# A nanobody against a bacterial nucleotide hydrolase

The target is a putative bacterial 2'-deoxynucleoside 5'-phosphate N-hydrolase 1, possibly just one domain of the protein. The site combines hydrophobic side chains on its strands with a neighbouring helix and polar loops.

Target sequence: MVYLIKVSAQWQSFIPFYYICTGDLYQSNMKKIYFAGSIRGGREDANLYKQIIEYIQRSHKVLTEHIGNRSLSTTSKGREADEKIYLQDTEWLRGCDLVIAECTSPSLGVGYELAYAERHHKPCFILYDKSRTHLSAMLTGNKYYHIFAYERPEEVFDILDKILGNTSTDALSNNHRQTT

Starting binder, a 125-residue nanobody: QVQLVETGGGLVQAGGSLRLSCAASGRLINLLLMAWFRQAPGTEREFVALITILDKTNYADSVKGRFVISRDNDKNMAYLQMNSLKSEDTAIYYCGASNFNPGGVRGSASDIDYWGQGTQVTVSS

Predicted complex (target, then binder):
Amino acid sequence: MVYLIKVSAQWQSFIPFYYICTGDLYQSNMKKIYFAGSIRGGREDANLYKQIIEYIQRSHKVLTEHIGNRSLSTTSKGREADEKIYLQDTEWLRGCDLVIAECTSPSLGVGYELAYAERHHKPCFILYDKSRTHLSAMLTGNKYYHIFAYERPEEVFDILDKILGNTSTDALSNNHRQTT
Amino acid sequence: QVQLVETGGGLVQAGGSLRLSCAASGRLINLLLMAWFRQAPGTEREFVALITILDKTNYADSVKGRFVISRDNDKNMAYLQMNSLKSEDTAIYYCGASNFNPGGVRGSASDIDYWGQGTQVTVSS
Repeated sequence: MVYLIKVSAQWQSFIPFYYICTGDLYQSNMKKIYFAGSIRGGREDANLYKQIIEYIQRSHKVLTEHIGNRSLSTTSKGREADEKIYLQDTEWLRGCDLVIAECTSPSLGVGYELAYAERHHKPCFILYDKSRTHLSAMLTGNKYYHIFAYERPEEVFDILDKILGNTSTDALSNNHRQTT
Repeated sequence: QVQLVETGGGLVQAGGSLRLSCAASGRLINLLLMAWFRQAPGTEREFVALITILDKTNYADSVKGRFVISRDNDKNMAYLQMNSLKSEDTAIYYCGASNFNPGGVRGSASDIDYWGQGTQVTVSS
């Protein structure tokens, strides 16, 4: 399924500070989230990935927290090092509660991880910037995936709140939308 | 298509307990939001409880502290444990499921994609 998120014309407050102030009131259990993103996407992607990871980490564990860090080499360090990454990442995929993938920058690795997660019956949620890319039919044609198109970065956090099932803090952050 | 079948309804005395079960088929419930609604004669279907794919729960005020929603993904089952039952809890109870409901389901029946046939719960004084 593909979800298009309507954003109120009254998007007046920035959400990150508001969530920091109220985000822990309803924490009942911690889940394990596998975040997937392209390591080749440049600084804008890395900054967005870091913000996504930090936002999720307010209430859950992110198994792949290193994805927002661009200090790591993308050059292969040999077959043994690659195998170690593969074994670790696939262990996390098998053990996670759900997958969140940012697919604006195309990635063979992210595509593989999504298919691996589907095979292991993991809920999969895909975000992409529709102003920058058009997703492969291998993703949009598969009804197993829940796909969220966004145009503005602010929309990402509303999408995350829906995926994570955030409640009264999200309702409060969206009250300006309801009053307009 | 998703099918939902409720069991566990019946007659119980006030102060008693019942456990309702909802067997799902056609889709794994770890991919679904699961919910319970109820309807007494002459009323609209009323929200009771929900559980998200991340096991986040929400309850109607009238049942908080008395009812517990849960699920077992291995058995593809959702449950409603009903304790300290009152006569006003008498209703037909419906299991509901949603493929995904962005914005957090707040107990609107219109957000439910699949319904079971219902099971009667009767609480006698």

Numbering runs sequentially along each chain, without an antibody scheme. All structures and outcomes come from computer prediction, with no experimental confirmation. Each step is compared with the baseline, the best design up to that point.

Initially, the nanobody's CDR1 loop lies by target His121 and Tyr144, CDR2 spans target Lys31 to Asn166, and CDR3 meets target Phe125 and Lys162.

## CDR3 and the patch around target Phe125

Problem: Does Phe100 to Tyr, in CDR3, make the nanobody stickier?

Solution: No, it is predicted to be far less sticky. Phe100 rests against target Phe125, Lys162 and Ile163, whereas the tyrosine variant finds no reliable placement. The added hydroxyl may be hard to accommodate in such a greasy spot.

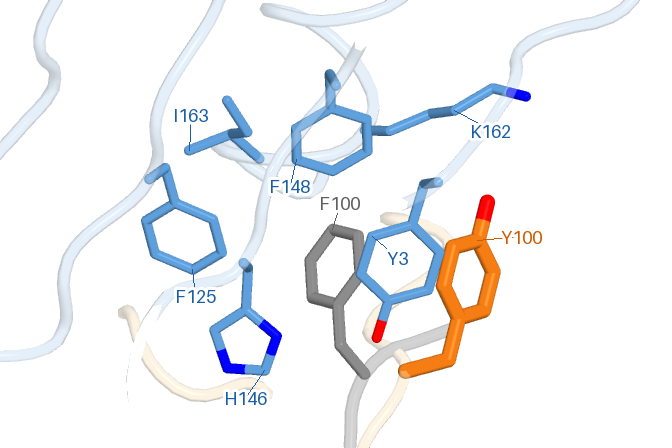
Phe100 to Tyr, overlaid on the earlier pose near target Phe125, Lys162 and Ile163, with the old side chain gray, the new one orange and target residues blue. Each close-up shows one of several predicted models, with close polar atoms joined by dashes; the discussion ignores those that don't recur across predictions.

Problem: With Pro102 to Phe, in CDR3, does binding drop?

Solution: No, predicted binding climbs, and this becomes the baseline. Both side chains lie against target Lys162, though the nanobody repositions. The broad ring may cover the lysine's hydrocarbon stem better, or losing proline may free the loop.

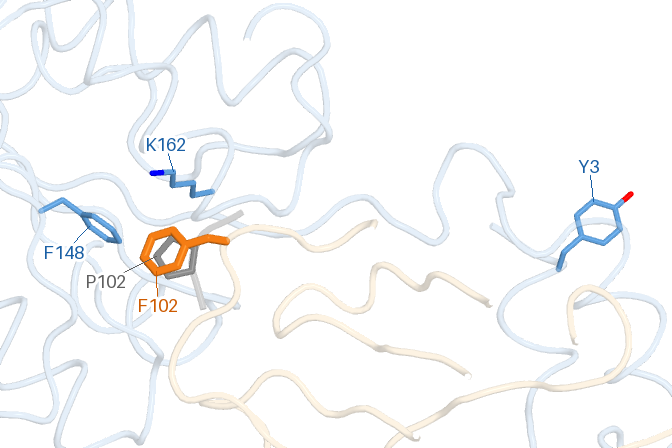
Pro102 to Phe, with target Tyr3, Phe148 and Lys162.

Problem: Which way does binding move with Ile53 to Phe and Lys56 to Glu in CDR2, plus Phe102 to Ala?

Solution: Sharply downward, in the prediction. In the baseline, Ile53 contacts target Pro123 and Phe125, Lys56 touches target Gly165 and hydrogen-bonds to Asn166, and Phe102 covers target Lys162. The variant has no dependable docking. Added bulk, reversed charge and a lost ring could each contribute.

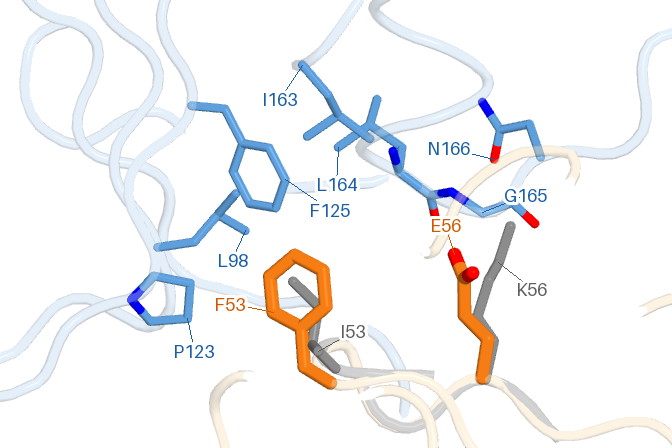
Ile53 to Phe and Lys56 to Glu, overlaid on the earlier pose near target Pro123, Phe125 and Asn166.

Problem: Is Phe100 to Tyr favourable or unfavourable now that Phe102 is present?

Solution: Unfavourable for modelled binding. Here Phe100 reaches target Phe125, His146 and Ile163, while tyrosine keeps only Phe125 as the binder moves. Again, the hydroxyl seems ill suited to this patch.

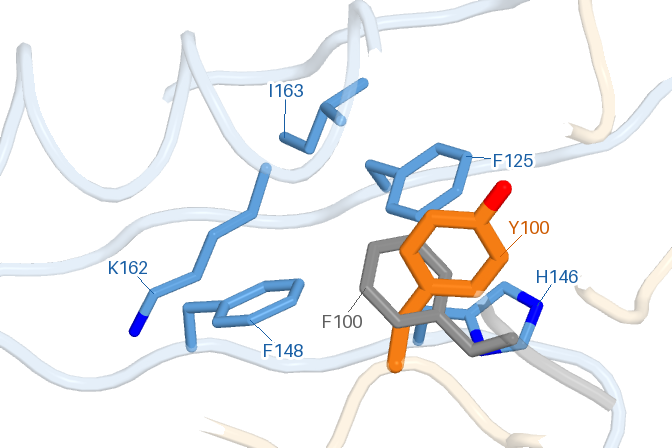
Phe100 to Tyr, with target Phe125, His146 and Ile163.

Problem: Does Asn101 to Gly, in CDR3, tend to improve or spoil binding?

Solution: It is predicted to spoil it. Neither residue holds a consistent target contact. In the altered pose, Phe102 gains target His146 and Gly103 forms a backbone hydrogen bond with target Lys162, so the contacts do not explain the loss.

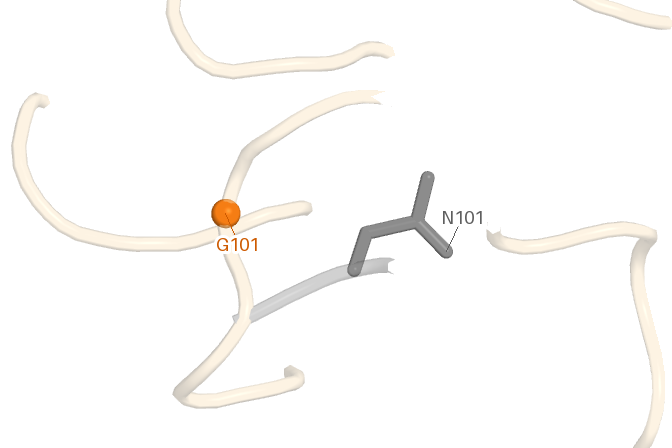
Asn101 to Gly, with the old binder overlaid on the new pose and no target residue close enough to draw.

## CDR2 and the hydrophobic strands

Problem: Is the nanobody stickier with Leu54 to Val, in CDR2?

Solution: No, it is expected to be much less sticky. Leu54 nestles among target Lys31, Leu98 and Leu164, and with valine no convincing complex emerges. Valine is shorter and branches next to the backbone, a shape that probably fits this pocket poorly.

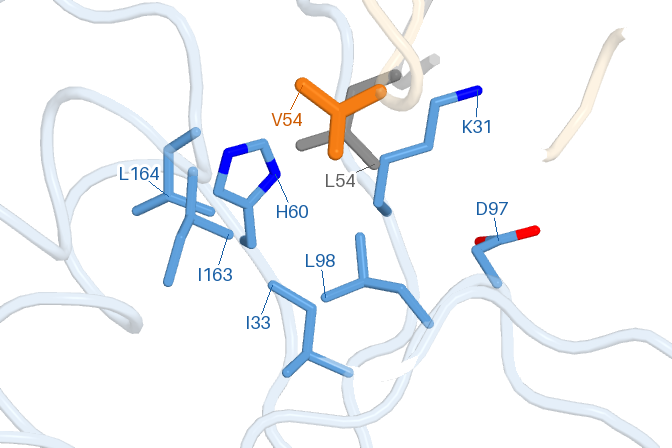
Leu54 to Val, with target Lys31, Ile33, Leu98 and Leu164.

Problem: Does binding fall with Ile53 to Gln, in CDR2?

Solution: Yes, modelled binding falls. Isoleucine contacts target Pro123 and Phe125, but glutamine retains only Pro123. As the binder resettles, Leu54 gains target Ile33 and Lys56 loses its hydrogen bond to target Asn166. A polar amide is probably a poor partner for the exposed ring of Phe125.

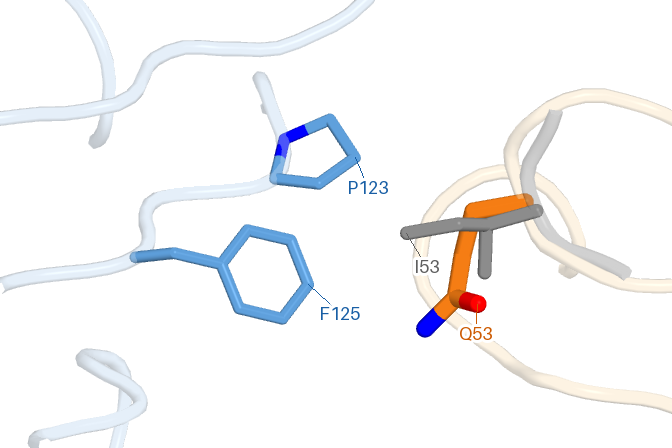
Ile53 to Gln, with target Pro123 and Phe125.

## CDR1 and the stretch from target His121 to His146

Problem: In which direction do Leu31 to Tyr in CDR1, Phe100 to Met and Phe102 to Leu take binding?

Solution: Steeply downward, by prediction. Baseline Leu31 sits against target Pro123 and Tyr144, while the two phenylalanines cover target Phe125, His146, Ile163 and Lys162. The variant cannot be placed with confidence. Both loops change shape together, so no single mutation can be blamed.

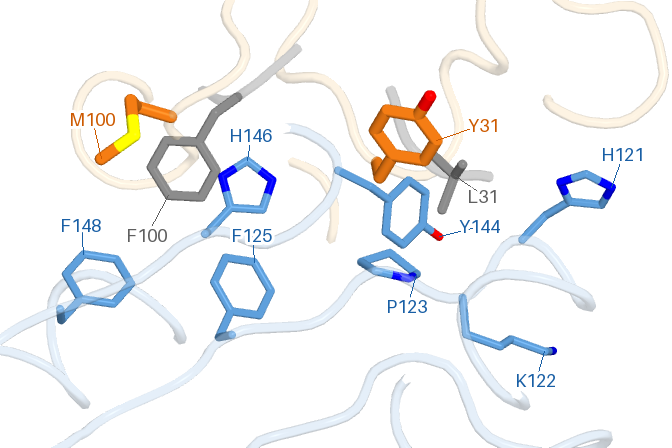
Leu31 to Tyr and Phe100 to Met, with target Pro123, Phe125, Tyr144 and His146.

Problem: Is Asn30 to Phe, in CDR1, favourable or unfavourable?

Solution: Strongly unfavourable for predicted binding. Asn30 hydrogen-bonds to the backbone of target His121, and the variant lacks a credible binding position. A phenyl ring cannot make that bond and may also crowd the loop.

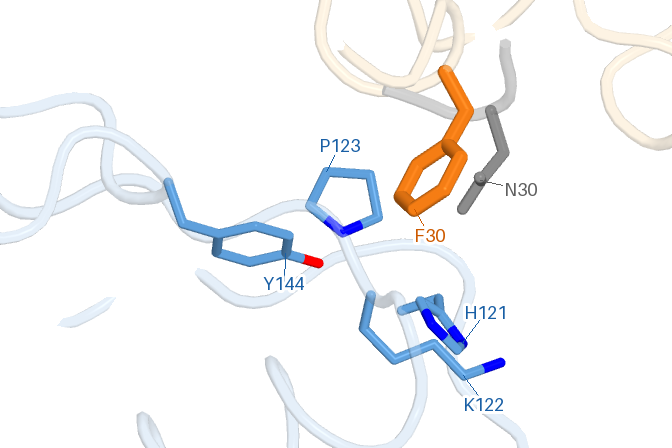
Asn30 to Phe, with target His121, Lys122 and Pro123.

Problem: Does Leu31 to Pro improve binding or spoil it?

Solution: It improves computed binding and joins Phe102 in the baseline. Proline gives up leucine's contacts with target Pro123 and Tyr144 and only grazes His146, but its neighbours rearrange. Ile29 now leans on target Tyr144 and hydrogen-bonds through its backbone to target His146, while Asn30 meets target Pro123.

Leu28 and Asn30 release target His121, and Lys56 loses its bond to target Asn166. Proline restricts the backbone, so it plausibly helps by holding CDR1 in a better-fitting shape.

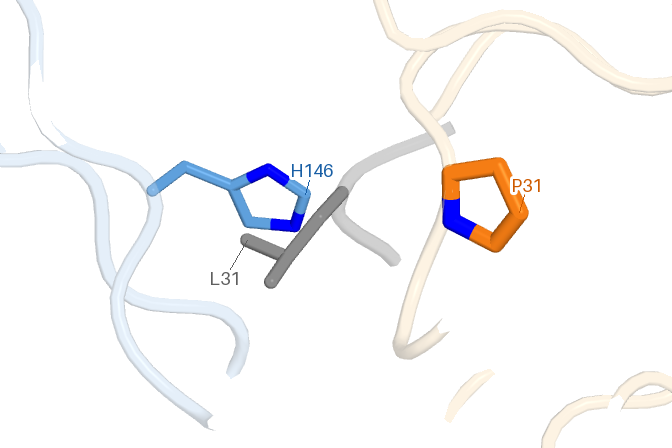
Leu31 to Pro beside target His146, with the old binder overlaid on the new pose.

## CDR3 beside target Lys162 and Thr167

Problem: Does Phe100 to Ile make this baseline stickier?

Solution: No, it is predicted to be about equally sticky, so Phe100 stays. In the Pro31 baseline, Phe100 has no lasting target contact, and isoleucine merely brushes target Lys162 after some repositioning. Having left the hydrophobic patch, this position seems more tolerant.

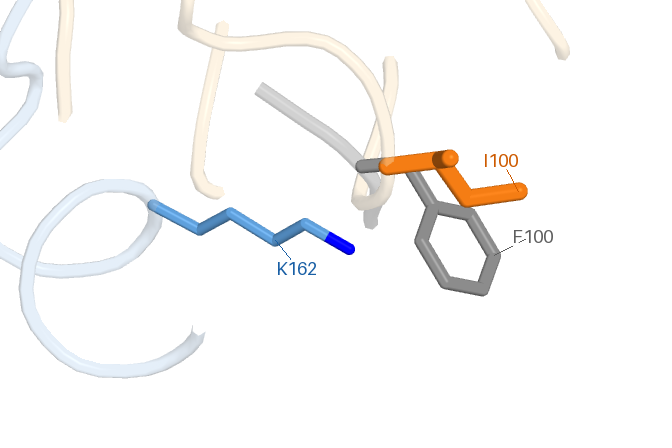
Phe100 to Ile, with target Lys162.

Problem: Does binding drop with Pro31 to Leu, plus Asn101 to Gly and Val105 to Ile in CDR3?

Solution: Yes, predicted binding drops heavily. Leu31 returns to target Pro123 and Tyr144, and Leu28 and Asn30 return to target His121. Ile29 loses target Tyr144 and His146, and Asn30 leaves Pro123, although Asn99 gains a backbone bond to His146.

Gly101 lacks the hydrogen bond that Asn101 now makes to the backbone of target Lys162, and Ile105 loses valine's faint touch on target Thr167. The reversal in CDR1 makes Leu31 a likely culprit, though this step does not isolate it.

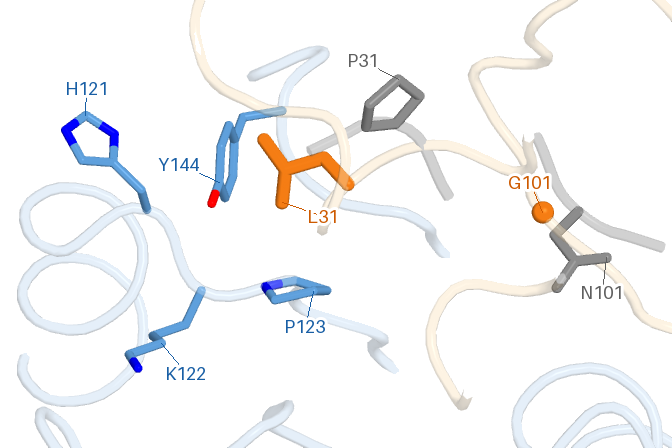
Pro31 to Leu and Asn101 to Gly, with target His121, Pro123 and Tyr144 and the old binder overlaid on the new pose.

Problem: Which way does binding go with Phe100 to Tyr, Asn101 to Gly and Phe102 to Leu together?

Solution: Upward in the model, and all three enter the baseline. The binder adjusts and Tyr100 skims target Lys162, while Gly101 and Leu102 give up the hydrogen bond and light contact their predecessors made there. These contacts do not account for the gain, and no mutation earns individual credit. Tyr100 and Gly101 each hurt earlier designs, suggesting that their effects depend on the surrounding pose and sequence.

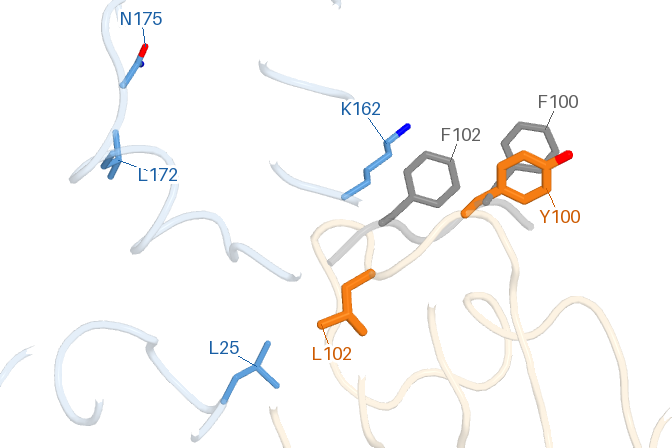
Phe100 to Tyr and Phe102 to Leu, with target Leu25, Lys162, Leu172 and Asn175.

Problem: Is Val105 to Leu favourable or unfavourable?

Solution: Neither; predicted binding looks unchanged, and Val105 stays. Valine makes no persistent contact here, while the longer leucine reaches target Thr167. Touching this small polar residue apparently adds little.

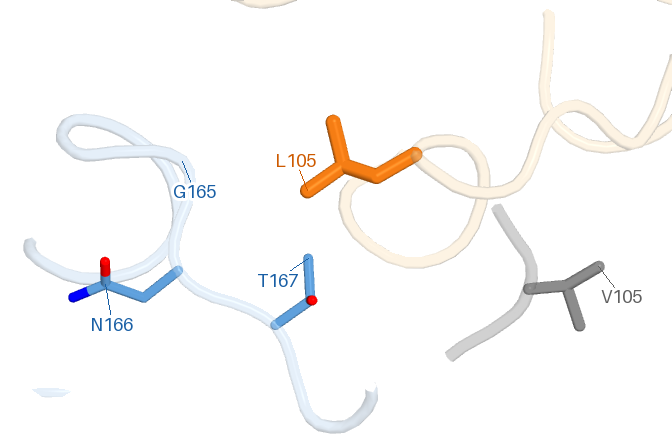
Val105 to Leu near target Gly165, Asn166 and Thr167, with the old binder overlaid on the new pose.

Problem: Do Thr52 to Ala in CDR2, Leu102 to Lys and Val105 to Leu improve or spoil binding?

Solution: They seem to do neither in the prediction, so the baseline stands. The binder moves, Ala52 loses threonine's slight contact with target Gly165, and Leu105 again reaches target Thr167. Position 102 stays clear of the target either way, which may be why a charge is tolerated.

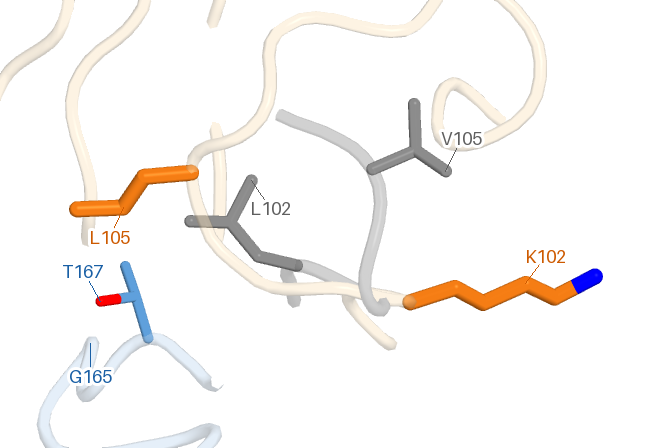
Leu102 to Lys and Val105 to Leu near target Gly165 and Thr167, with the old binder overlaid on the new pose.

## CDR2 around target Leu98 and Leu164

Problem: Does Leu54 to Ala give a stickier nanobody?

Solution: No, modelled binding weakens. Leu54 now fits among target Lys31, Ile33, His60, Leu98 and Leu164, with a backbone hydrogen bond to target Gln27. Alanine keeps only Leu164, and Ile53 slips off target Leu98. A methyl group presumably leaves the pocket underfilled. Valine cost more on an earlier baseline, so shape may matter as well as size.

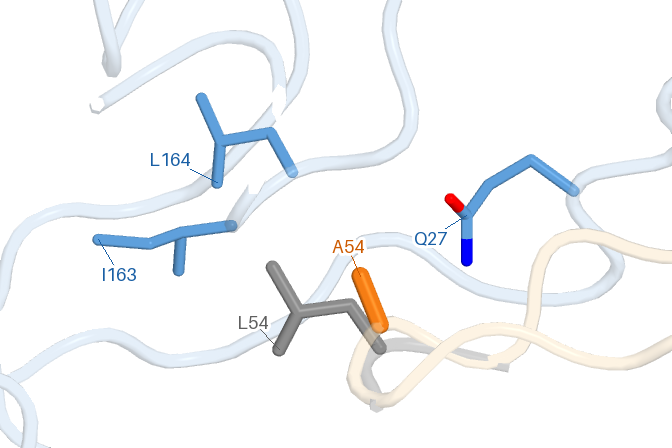
Leu54 to Ala near target Gln27, Ile163 and Leu164, with the old binder overlaid on the new pose.

Problem: Does binding decline with Leu32 to Gly in CDR1, Leu54 to Ile and Tyr100 to Asn?

Solution: Yes, it is predicted to decline severely, leaving no trustworthy arrangement. Baseline Leu32 covers target Phe125, Lys162 and Ile163, the patch Phe100 once occupied, and glycine has no side chain to offer it. Isoleucine branches near the backbone as valine does, and Asn100 replaces a ring only lightly touching target Lys162. Their separate effects are unknown.

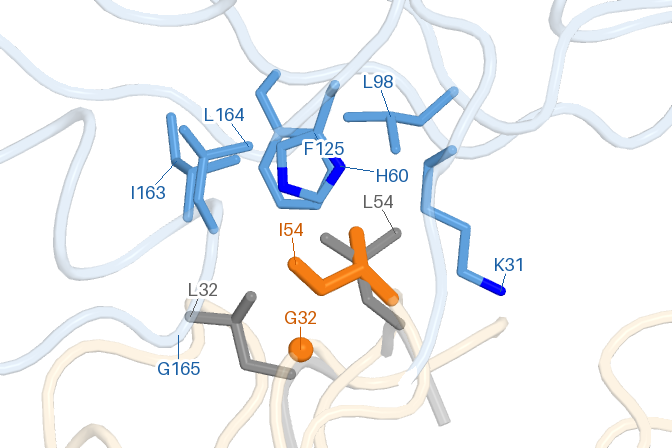
Leu32 to Gly and Leu54 to Ile, with target Leu98, Phe125, Ile163 and Leu164.

Problem: Where does binding head with Gly26 to Ala in CDR1, plus Leu54 to Phe and Thr57 to His in CDR2?

Solution: Far downward in the prediction, with no settled docking. In the baseline, Gly26 makes no regular contact and Thr57 just reaches target Asp24. Phenylalanine may be too bulky for Leu54's pocket, but the other mutations could contribute.

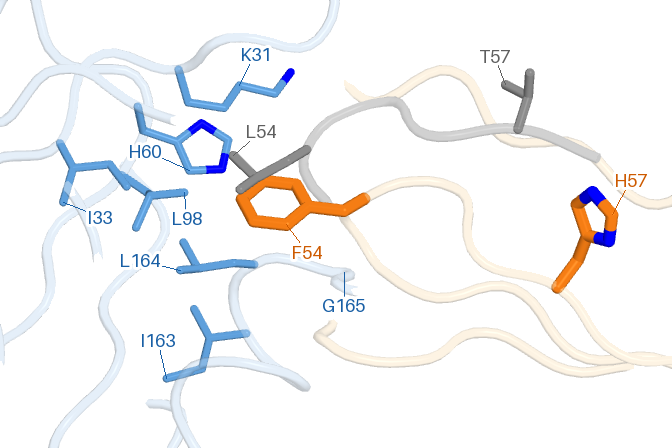
Leu54 to Phe and Thr57 to His, with target Lys31, Ile33, His60, Leu98 and Leu164.

## What this target wants

The best design carries Leu31 to Pro, Phe100 to Tyr, Asn101 to Gly and Phe102 to Leu, the last replacing the original Pro102. Its interface is confidently modelled, and it is predicted to bind far better than the start.

Final sequence: QVQLVETGGGLVQAGGSLRLSCAASGRLINPLLMAWFRQAPGTEREFVALITILDKTNYADSVKGRFVISRDNDKNMAYLQMNSLKSEDTAIYYCGASNYGLGGVRGSASDIDYWGQGTQVTVSS

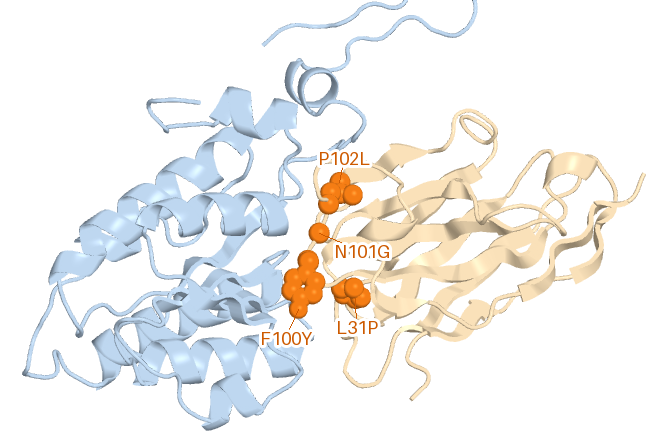
The whole final complex, with the target pale blue, the binder pale orange and side chains that differ from the start as orange spheres.

The predictions favour an interface carried by CDR1 and CDR2. Its hydrophobic centre has Leu54 in the pocket by target Leu98 and Leu164, Ile53 against target Pro123 and Phe125, and Leu32 over target Phe125 and Ile163. Proline is preferred at binder position 31, with Ile29 and Asn30 making backbone hydrogen bonds to target His146.

Polar contacts line the rim, though they are not tested individually. Binder Asp55 forms a salt bridge with target Lys31, and binder Lys56 pairs with target Asp170 and hydrogen-bonds to Gly165 and Asn166. Binder Arg27 and Asn58 meet target Lys143 and Asp24 respectively, while framework Asn73 and Asp74 touch target Pro123 and His121.

The predictions argue against shrinking or reshaping Leu54, making position 53 polar, or putting a bulky ring at position 30. With Pro31 in place, CDR3 appears more forgiving and favours Tyr100, Gly101 and Leu102 as a set.